Scientist: The target is the acid stress chaperone HdeA from Chitinibacteraceae: MPRSALISALLLASLSLSLNARAETDPWANYDKVLKTLPKDAAATLDRGVSCNHFSGEINGDNSAADKQTFREMKKLKCGTVDQDIASVKNKYKNNKAVVNAIQVYYEN

The starting design is a 67-residue minibinder: QPPSTRMTRAQRRLFRRLARALLALADRPGSEAYQRALRQFVALSREHPARGARQYVYLRRQIRARQ

Structure prediction before any mutation:
């Protein structure tokens, strides 16, 4: 086996360990950990809502190419209905404190 | 009902700059520069979790697009 293949394998293993370590120890990944505690449909709807809120904050209001791209991303996420979908999830899971708290903390603020 | 503390415009710019720095350094998470940016991002995210999450989902999306 050529030595360059062994060096490449060691570099790939190092990158994999760095990515795993970053994911496990990264405090900003706490949001992903919260999503994992939620029912799958609630987590997906919350994540879509937070993404819609990000793109909404990116709109400059000048109808530029950048604004048009942001609107395209928001259309893909179906941001026009996301408030309704969040409300439906809150009602479906009204007795699940983890769902209600996550929506309050990450979407409604 | 909302908390009385609001992010200033300067804090919002800092948050975006920190997210961009973390993206630029994503392949070197052990570096001092990455760790400094991460500590500031985390501190802002503890104070403003919704805005932290908005910046985080963008950062996560950009990192996944690179892979």
């Amino acid at each position: 086996m050529p030595r360059s293949a062994l060096i490449s394998a060691l570099l790939l293993a190092s990158l994999s360990l760095s990515l795993n370590a970053r994911a496990e120890t990264d405090p900003w990944a706490n949001y992903d950990k919260v999503l994992k505690t939620l029912p799958k449909d609630a987590a997906a709807t919350l994540d879509r809502g937070v993404s819609c809120n990000h793109f909404s904050g990116e709109i400059n209001g000048d109808n530029s190419a950048a604004d048009k791209q942001t609107f395209r991303e928001m259309k893909k996420l179906k941001c026009g209905t996301v408030d309704q979908d969040i409300a439906s999830v809150k009602n479906k899971y009204k007795n699940n404190k983890a769902v209600v708290n996550a929506i309050q903390v990450y979407y409604e603020n | 009902q909302p908390p009385s503390t609001r992010m200033t415009r300067a804090q919002r710019r800092l948050f975006r700059r920190l997210a961009r720095a973390l993206l630029a350094l994503a392949d070197r998470p052990g570096s001092e520069a990455y760790q400094r940016a991460l500590r500031q991002f985390v501190a802002l995210s503890r104070e403003h979790p919704a805005r932290g999450a908005r910046q985080y989902v963008y950062l996560r999306r950009q990192i996944r697009a690179r892979q």

How does it sit on the target?

Colleague: Every structure and outcome here is a computational prediction, with no assay behind it. The binder's third helix supplies most of the interface. Its Ala53, Tyr56 and Val57 gather around target Tyr31, while its Arg60 pairs with target Asp32 and Asp47, and its Arg61 with target Glu73. From the second helix, Leu38, Phe41 and Val42 cover the target's Pro27 and Trp28 patch.

Scientist: What does L38D+L59F+I63E do?

Colleague: It is strongly disfavored by the calculation, and no reliable complex emerges. Both binder leucines originally lie against target Trp28, while binder Ile63 has no stable contact. Aspartate plausibly suits that nonpolar patch poorly, but the three mutations aren't separated. The starting design remains the parent sequence, the best so far and the basis for the next trial.

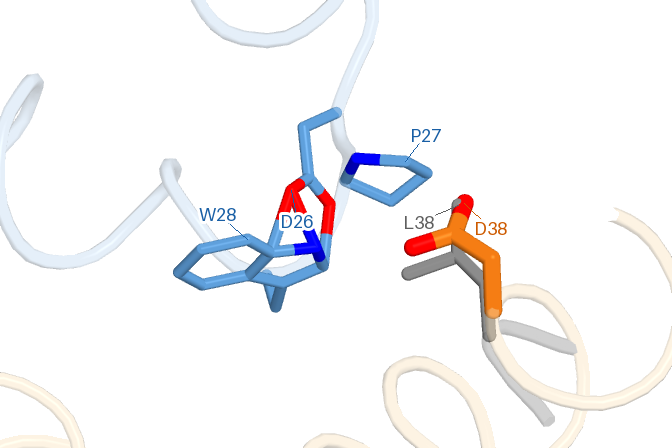
L38D laid onto the earlier pose near target Pro27 and Trp28, with the old side chain gray, the new one orange and target residues blue. Each close-up shows one of several predicted models, with close polar atoms joined by dashes; only those that persist from model to model count as bonds in the text.

Scientist: And R51A+R54E+L59I?

Colleague: That is superior by the score and becomes the parent sequence. The binder shifts, and its Glu54 still rests against target Asn53 and His54, without the arginine's hydrogen bonds. Binder Ile59 keeps the contact with target Trp28, and position 51 has no steady partner either way. The contacts don't explain the gain.

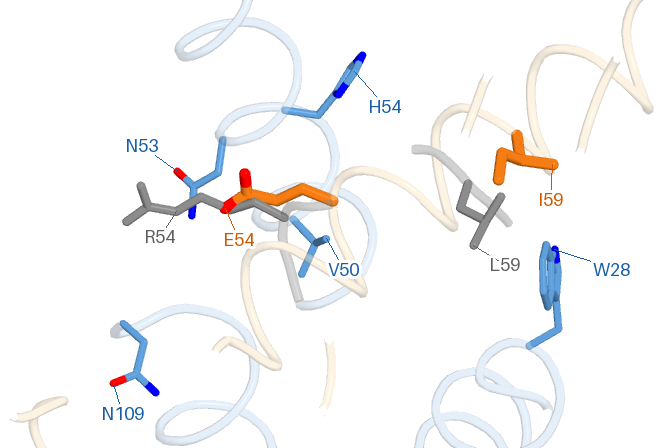
R54E and L59I with target Trp28, Asn53, His54 and Asn109.

Scientist: How about R16K+R28Q+E54N?

Colleague: It is about level by the score, so the parent sequence stays. In a shifted pose, Lys16 on the binder's first helix turns a glancing contact into a salt bridge with target Glu58. Binder Asn54 hydrogen-bonds to target His54 but leaves target Asn53, and binder loop position 28 remains unengaged. New polar contacts need not bring a net gain.

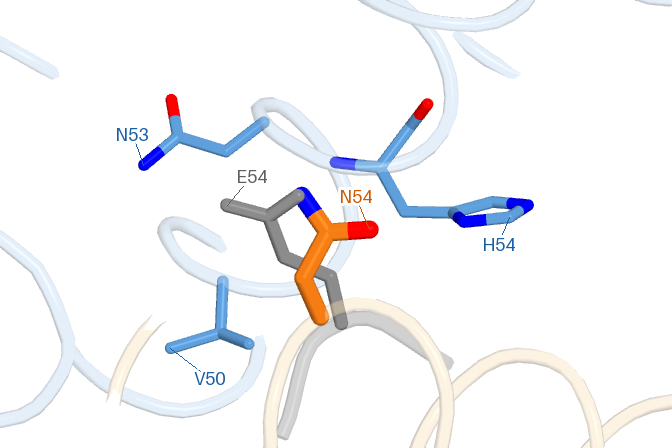
E54N beside target Val50, Asn53 and His54.

Scientist: What happens with A50K alone?

Colleague: It is predicted to improve binding and is carried forward. The alanine, early in the third helix, touches only target Tyr106, whereas lysine also reaches Tyr107 and Asn109. Its long hydrocarbon stem may suit those aromatic rings. The binder also repositions, its Arg16 engaging target Glu58 and the Gly57 backbone, and its Tyr56 hydrogen-bonding to the backbone of target Trp28, so some benefit may be indirect.

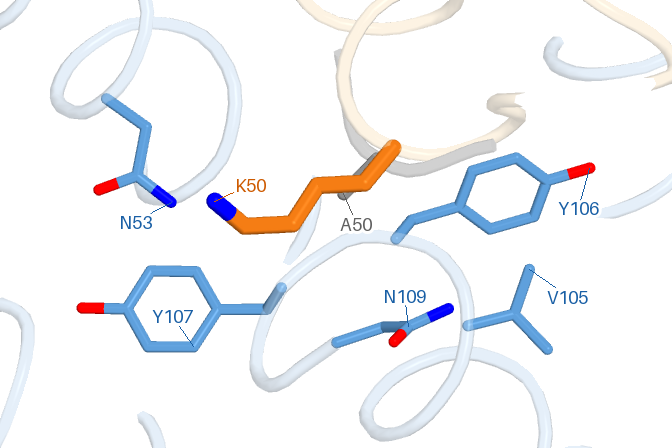
A50K with target Tyr106, Tyr107 and Asn109.

Scientist: What about Q1E+R16A+A53F?

Colleague: It is far inferior by the score, with no dependable placement. In the parent sequence, Gln1 hydrogen-bonds to target Asn109, Arg16 pairs with target Glu58, and Ala53 nestles against target Tyr31 and Tyr106. Phenylalanine may be too bulky for that spot, though removing the arginine could also matter.

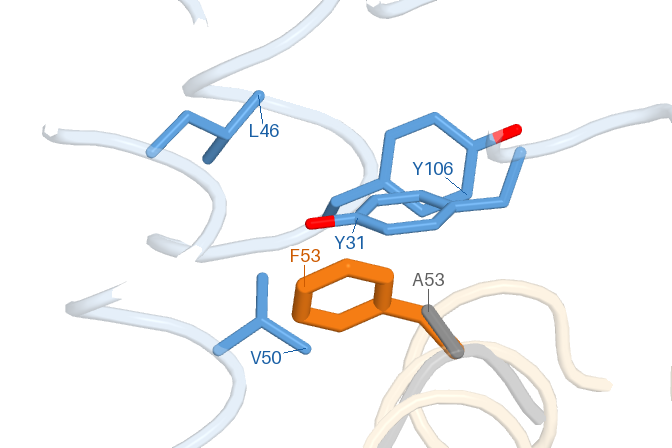
A53F overlaid on the earlier pose, with target Tyr31, Val50 and Tyr106.

Scientist: How does Y34E+L38Q+A53Q fare?

Colleague: The calculation strongly disfavors it and cannot settle on an arrangement. Binder Tyr34 and Leu38 previously meet target Trp28, through a hydrogen bond and packing respectively. More polar replacements probably cover that ring less well, and glutamine at binder position 53 could crowd the target's tyrosines. Any of these might be responsible.

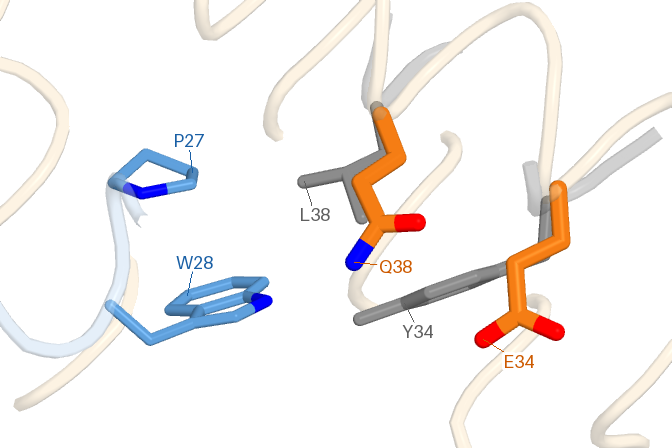
L38Q and Y34E placed on the earlier pose beside target Pro27 and Trp28.

Scientist: And the trial with R16A+Y56S+R61K?

Colleague: It is predicted to impair binding severely, leaving the geometry uncertain. Binder Tyr56 normally lies across target Trp28, Tyr31 and Asp32, a span serine is unlikely to cover. Alanine also cannot keep binder Arg16's salt bridge, and lysine retains Arg61's charge but lacks its flat end group, which may suit target Phe55. Their separate costs are unknown.

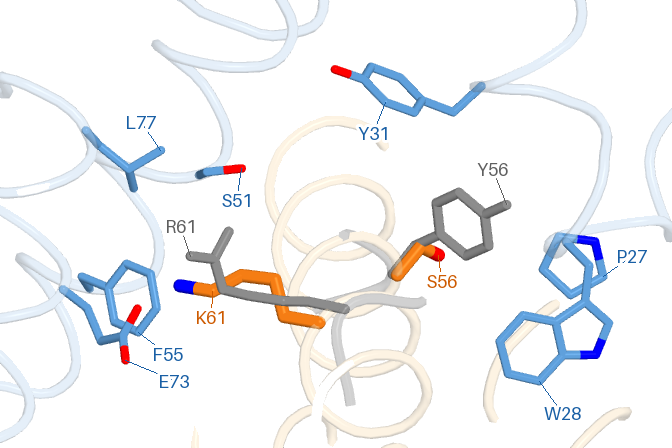
Y56S and R61K superimposed on the earlier pose, with target Trp28, Tyr31, Phe55 and Glu73.

Scientist: What comes of P3G+L23V+Q62E?

Colleague: This set is favored by the calculation and becomes the parent sequence. The positions lie in the binder's opening loop, first helix and third helix, and none holds a lasting target contact before or after. The hydrogen bonds to the backbones of target Gly57 and Trp28 disappear, as does binder Leu38's contact with target Pro27. An effect on the binder's own fold is possible, but the contacts offer no explanation.

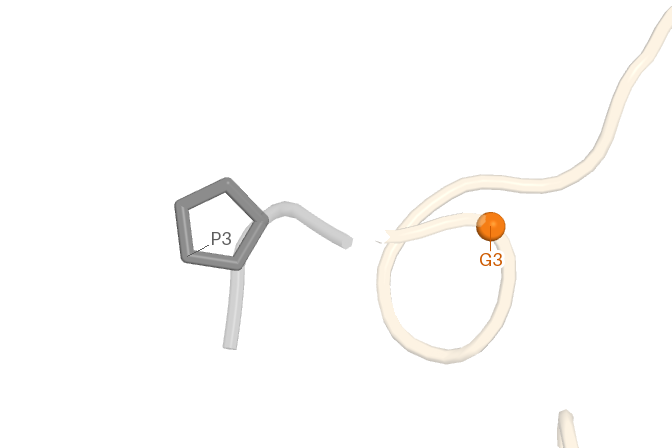
P3G, with the old binder laid onto the new pose and no target residue near enough to draw.

Scientist: What does Q35R+K50A+V57I give?

Colleague: A design far inferior by the score, without a trustworthy pose. It gives up binder Lys50's longer reach and enlarges binder Val57, which sits against target Tyr31 and Val50. Binder Gln35 only grazes target Ser18. Losing the lysine probably contributes, although earlier designs dock with alanine there, so it may not be the whole cause.

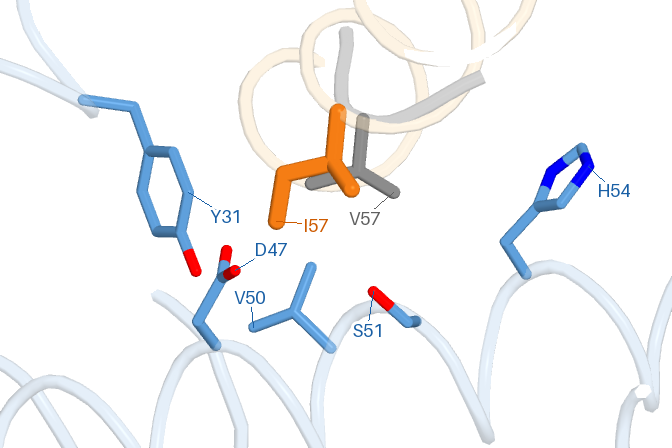
V57I laid onto the earlier pose near target Tyr31, Val50 and Ser51.

Scientist: And V57Y by itself?

Colleague: It is disfavored by the calculation, so valine stays. The tyrosine trades target Tyr31 and Val50 for Ser51, His54 and Phe55. The binder moves, and its Phe41 loses target Trp28. The larger ring seems to find room at the expense of existing packing.

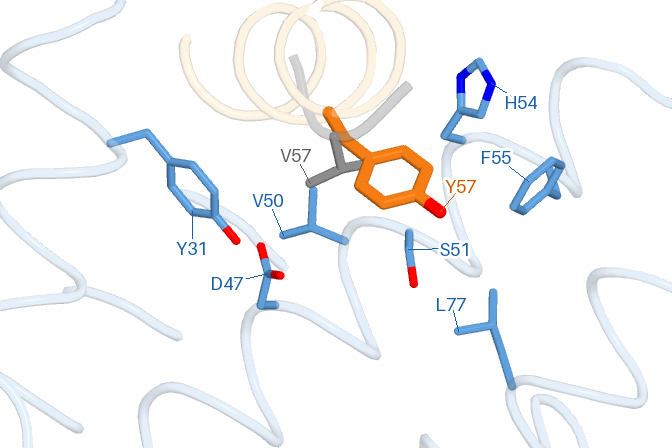
V57Y among target Tyr31, Val50, Ser51, His54 and Phe55.

Scientist: What is the effect of Y56M?

Colleague: That single mutation is predicted to impair binding sharply, and no convincing complex remains. The binder's tyrosine lays its ring against target Trp28 and Tyr31 and hydrogen-bonds to target Asp32. Methionine has neither ring nor hydroxyl, which suggests that hydrophobicity alone is insufficient here.

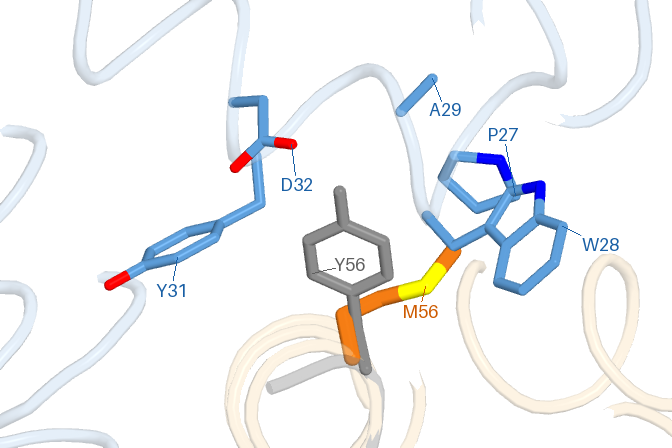
Y56M overlaid on the earlier pose with target Trp28, Tyr31 and Asp32.

Scientist: How does K50E compare?

Colleague: It is strongly disfavored by the calculation, with no clear docking position. The lysine lies along target Tyr106, Tyr107 and Asn109. Glutamate would bring negative charge near the target's Glu108 and chain terminus. Repulsion there is a reasonable inference, consistent with lysine also outperforming neutral alanine.

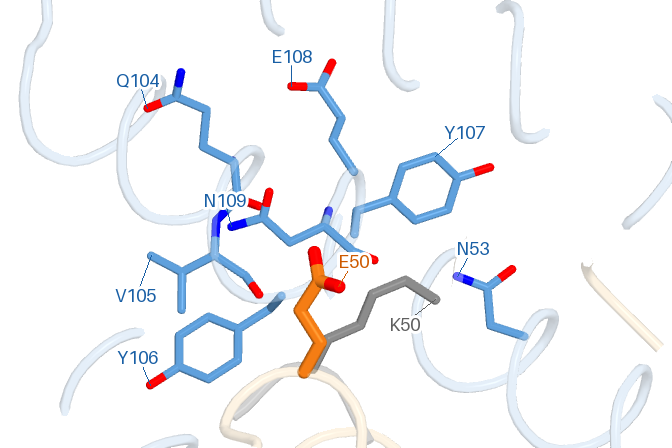
K50E set on the earlier pose beside target Tyr106, Tyr107, Glu108 and Asn109.

Scientist: What about R46M+E54P+I63L?

Colleague: By the score it is far inferior, and its placement is unreliable. Binder Glu54 touches target Asn53 and, in the current parent sequence, makes a backbone hydrogen bond with target His54. Proline lacks a backbone amide hydrogen and could distort the third helix. Binder Arg46 only brushes target Pro27 and binder Ile63 has no steady partner, making proline the likeliest, though unproven, cause.

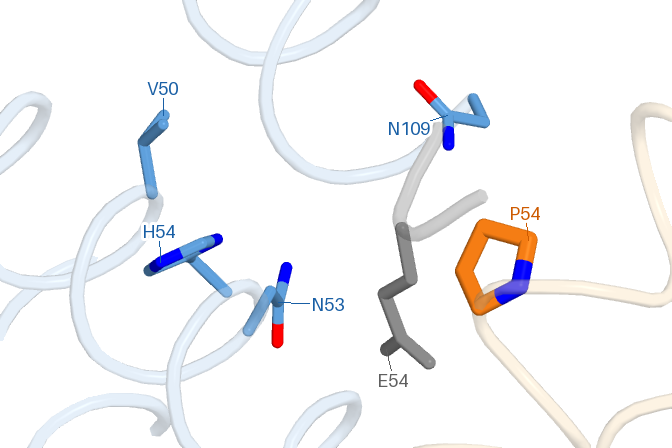
E54P with target Val50, Asn53 and His54.

Scientist: And G30E+E54D+R61Y?

Colleague: This trial is predicted to impair binding. Binder Tyr61 touches target Phe55 and Glu73 but cannot form the arginine's salt bridge. Binder Asp54 hydrogen-bonds to target His54 while losing Asn53, and binder loop position 30 stays unengaged. The pose shifts, adding some contacts but separating binder Arg20 from target Glu58 and binder Val57 from target Tyr31. The lost charge pairs may outweigh the gains.

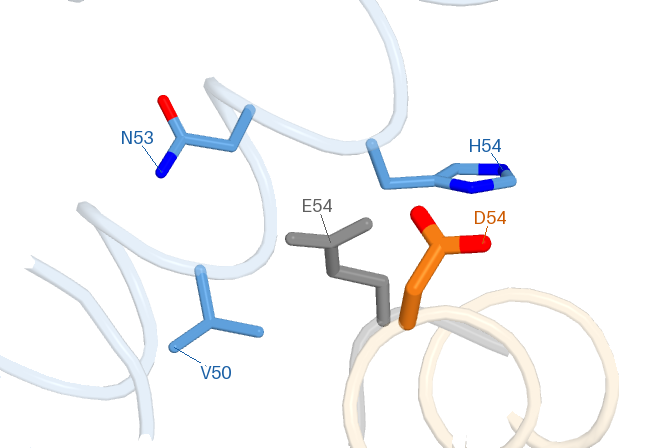
E54D near target Val50, Asn53 and His54.

Scientist: What follows from R16K+K50M+Y56I?

Colleague: The calculation heavily disfavors it and finds no secure fit. Binder position 16 keeps the charge that pairs with target Glu58, but position 50 loses its charge beside the target's terminal residues, and position 56 loses its ring and hydroxyl. Given Y56M, losing the tyrosine might suffice, so methionine at 50 cannot be judged separately.

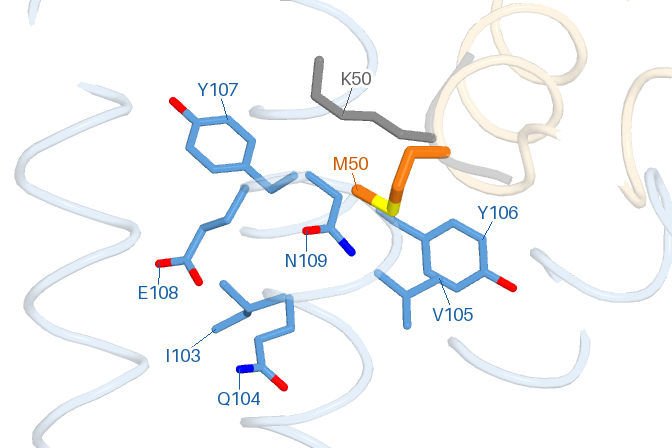
K50M superimposed on the earlier pose with target Tyr106, Tyr107, Glu108 and Asn109.

Scientist: How does Q55A+Y58L+I63L do?

Colleague: It is much inferior by the score, and the binder's position is unresolved. Binder Tyr58 previously leans on target His54, binder Gln55 skims target His54 and Glu58, and binder Ile63 makes no consistent contact. Leucine may be a poor substitute for a ring against histidine, but no trial isolates it.

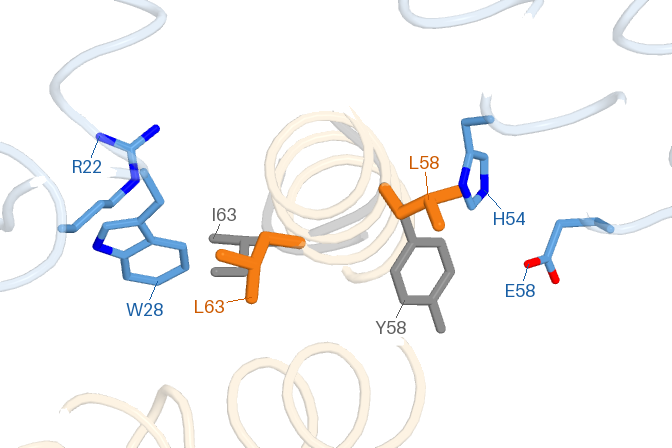
Y58L and I63L laid onto the earlier pose with target Trp28, His54 and Glu58.

Scientist: Which design is best overall?

Colleague: The one carrying R51A+R54E+L59I, A50K and P3G+L23V+Q62E. It is far superior to the start by the score, and its interface is predicted with confidence.

Its sequence is: QPGSTRMTRAQRRLFRRLARALVALADRPGSEAYQRALRQFVALSREHPKAGAEQYVYIRREIRARQ

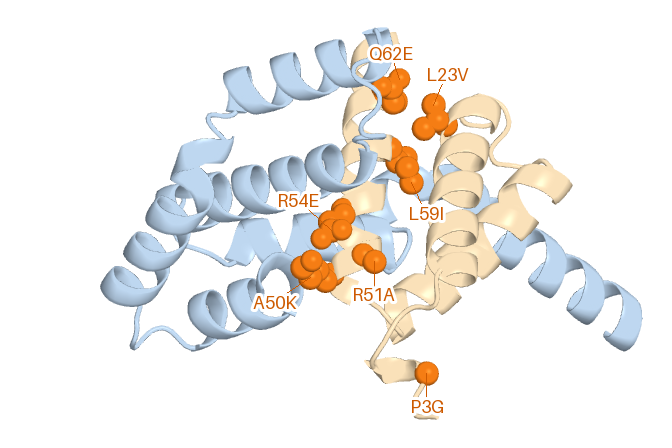
The whole final complex, with the target pale blue, the binder pale orange and side chains that differ from the start as orange spheres.

Scientist: So what does this target want from a binder?

Colleague: The predictions favor a helix with closely fitted side chains flanked by positive charges. Single mutations give the clearest guidance: tyrosine at binder 56 against target Trp28, Tyr31 and Asp32, compact valine at 57 against target Tyr31 and Val50, and lysine at 50 along target Tyr106, Tyr107 and Asn109.

The modelled contacts and combined mutations suggest the rest. Binder Leu38, Phe41 and Ile59 give target Trp28 nonpolar cover, small binder Ala53 fits against target Tyr31 and Tyr106, and aromatic binder Tyr58 meets target His54. Binder arginines answer the target's acids, with 16 and 20 facing Glu58, 60 facing Asp32 and Asp47, and 61 facing Glu73.

In the binder, the predictions argue against glutamate at 50, replacing the tyrosine at 56 and a large ring at 57. More tentatively, they disfavor polar residues at 38, bulk at 53, proline at 54 and loss of the positive charge at 61.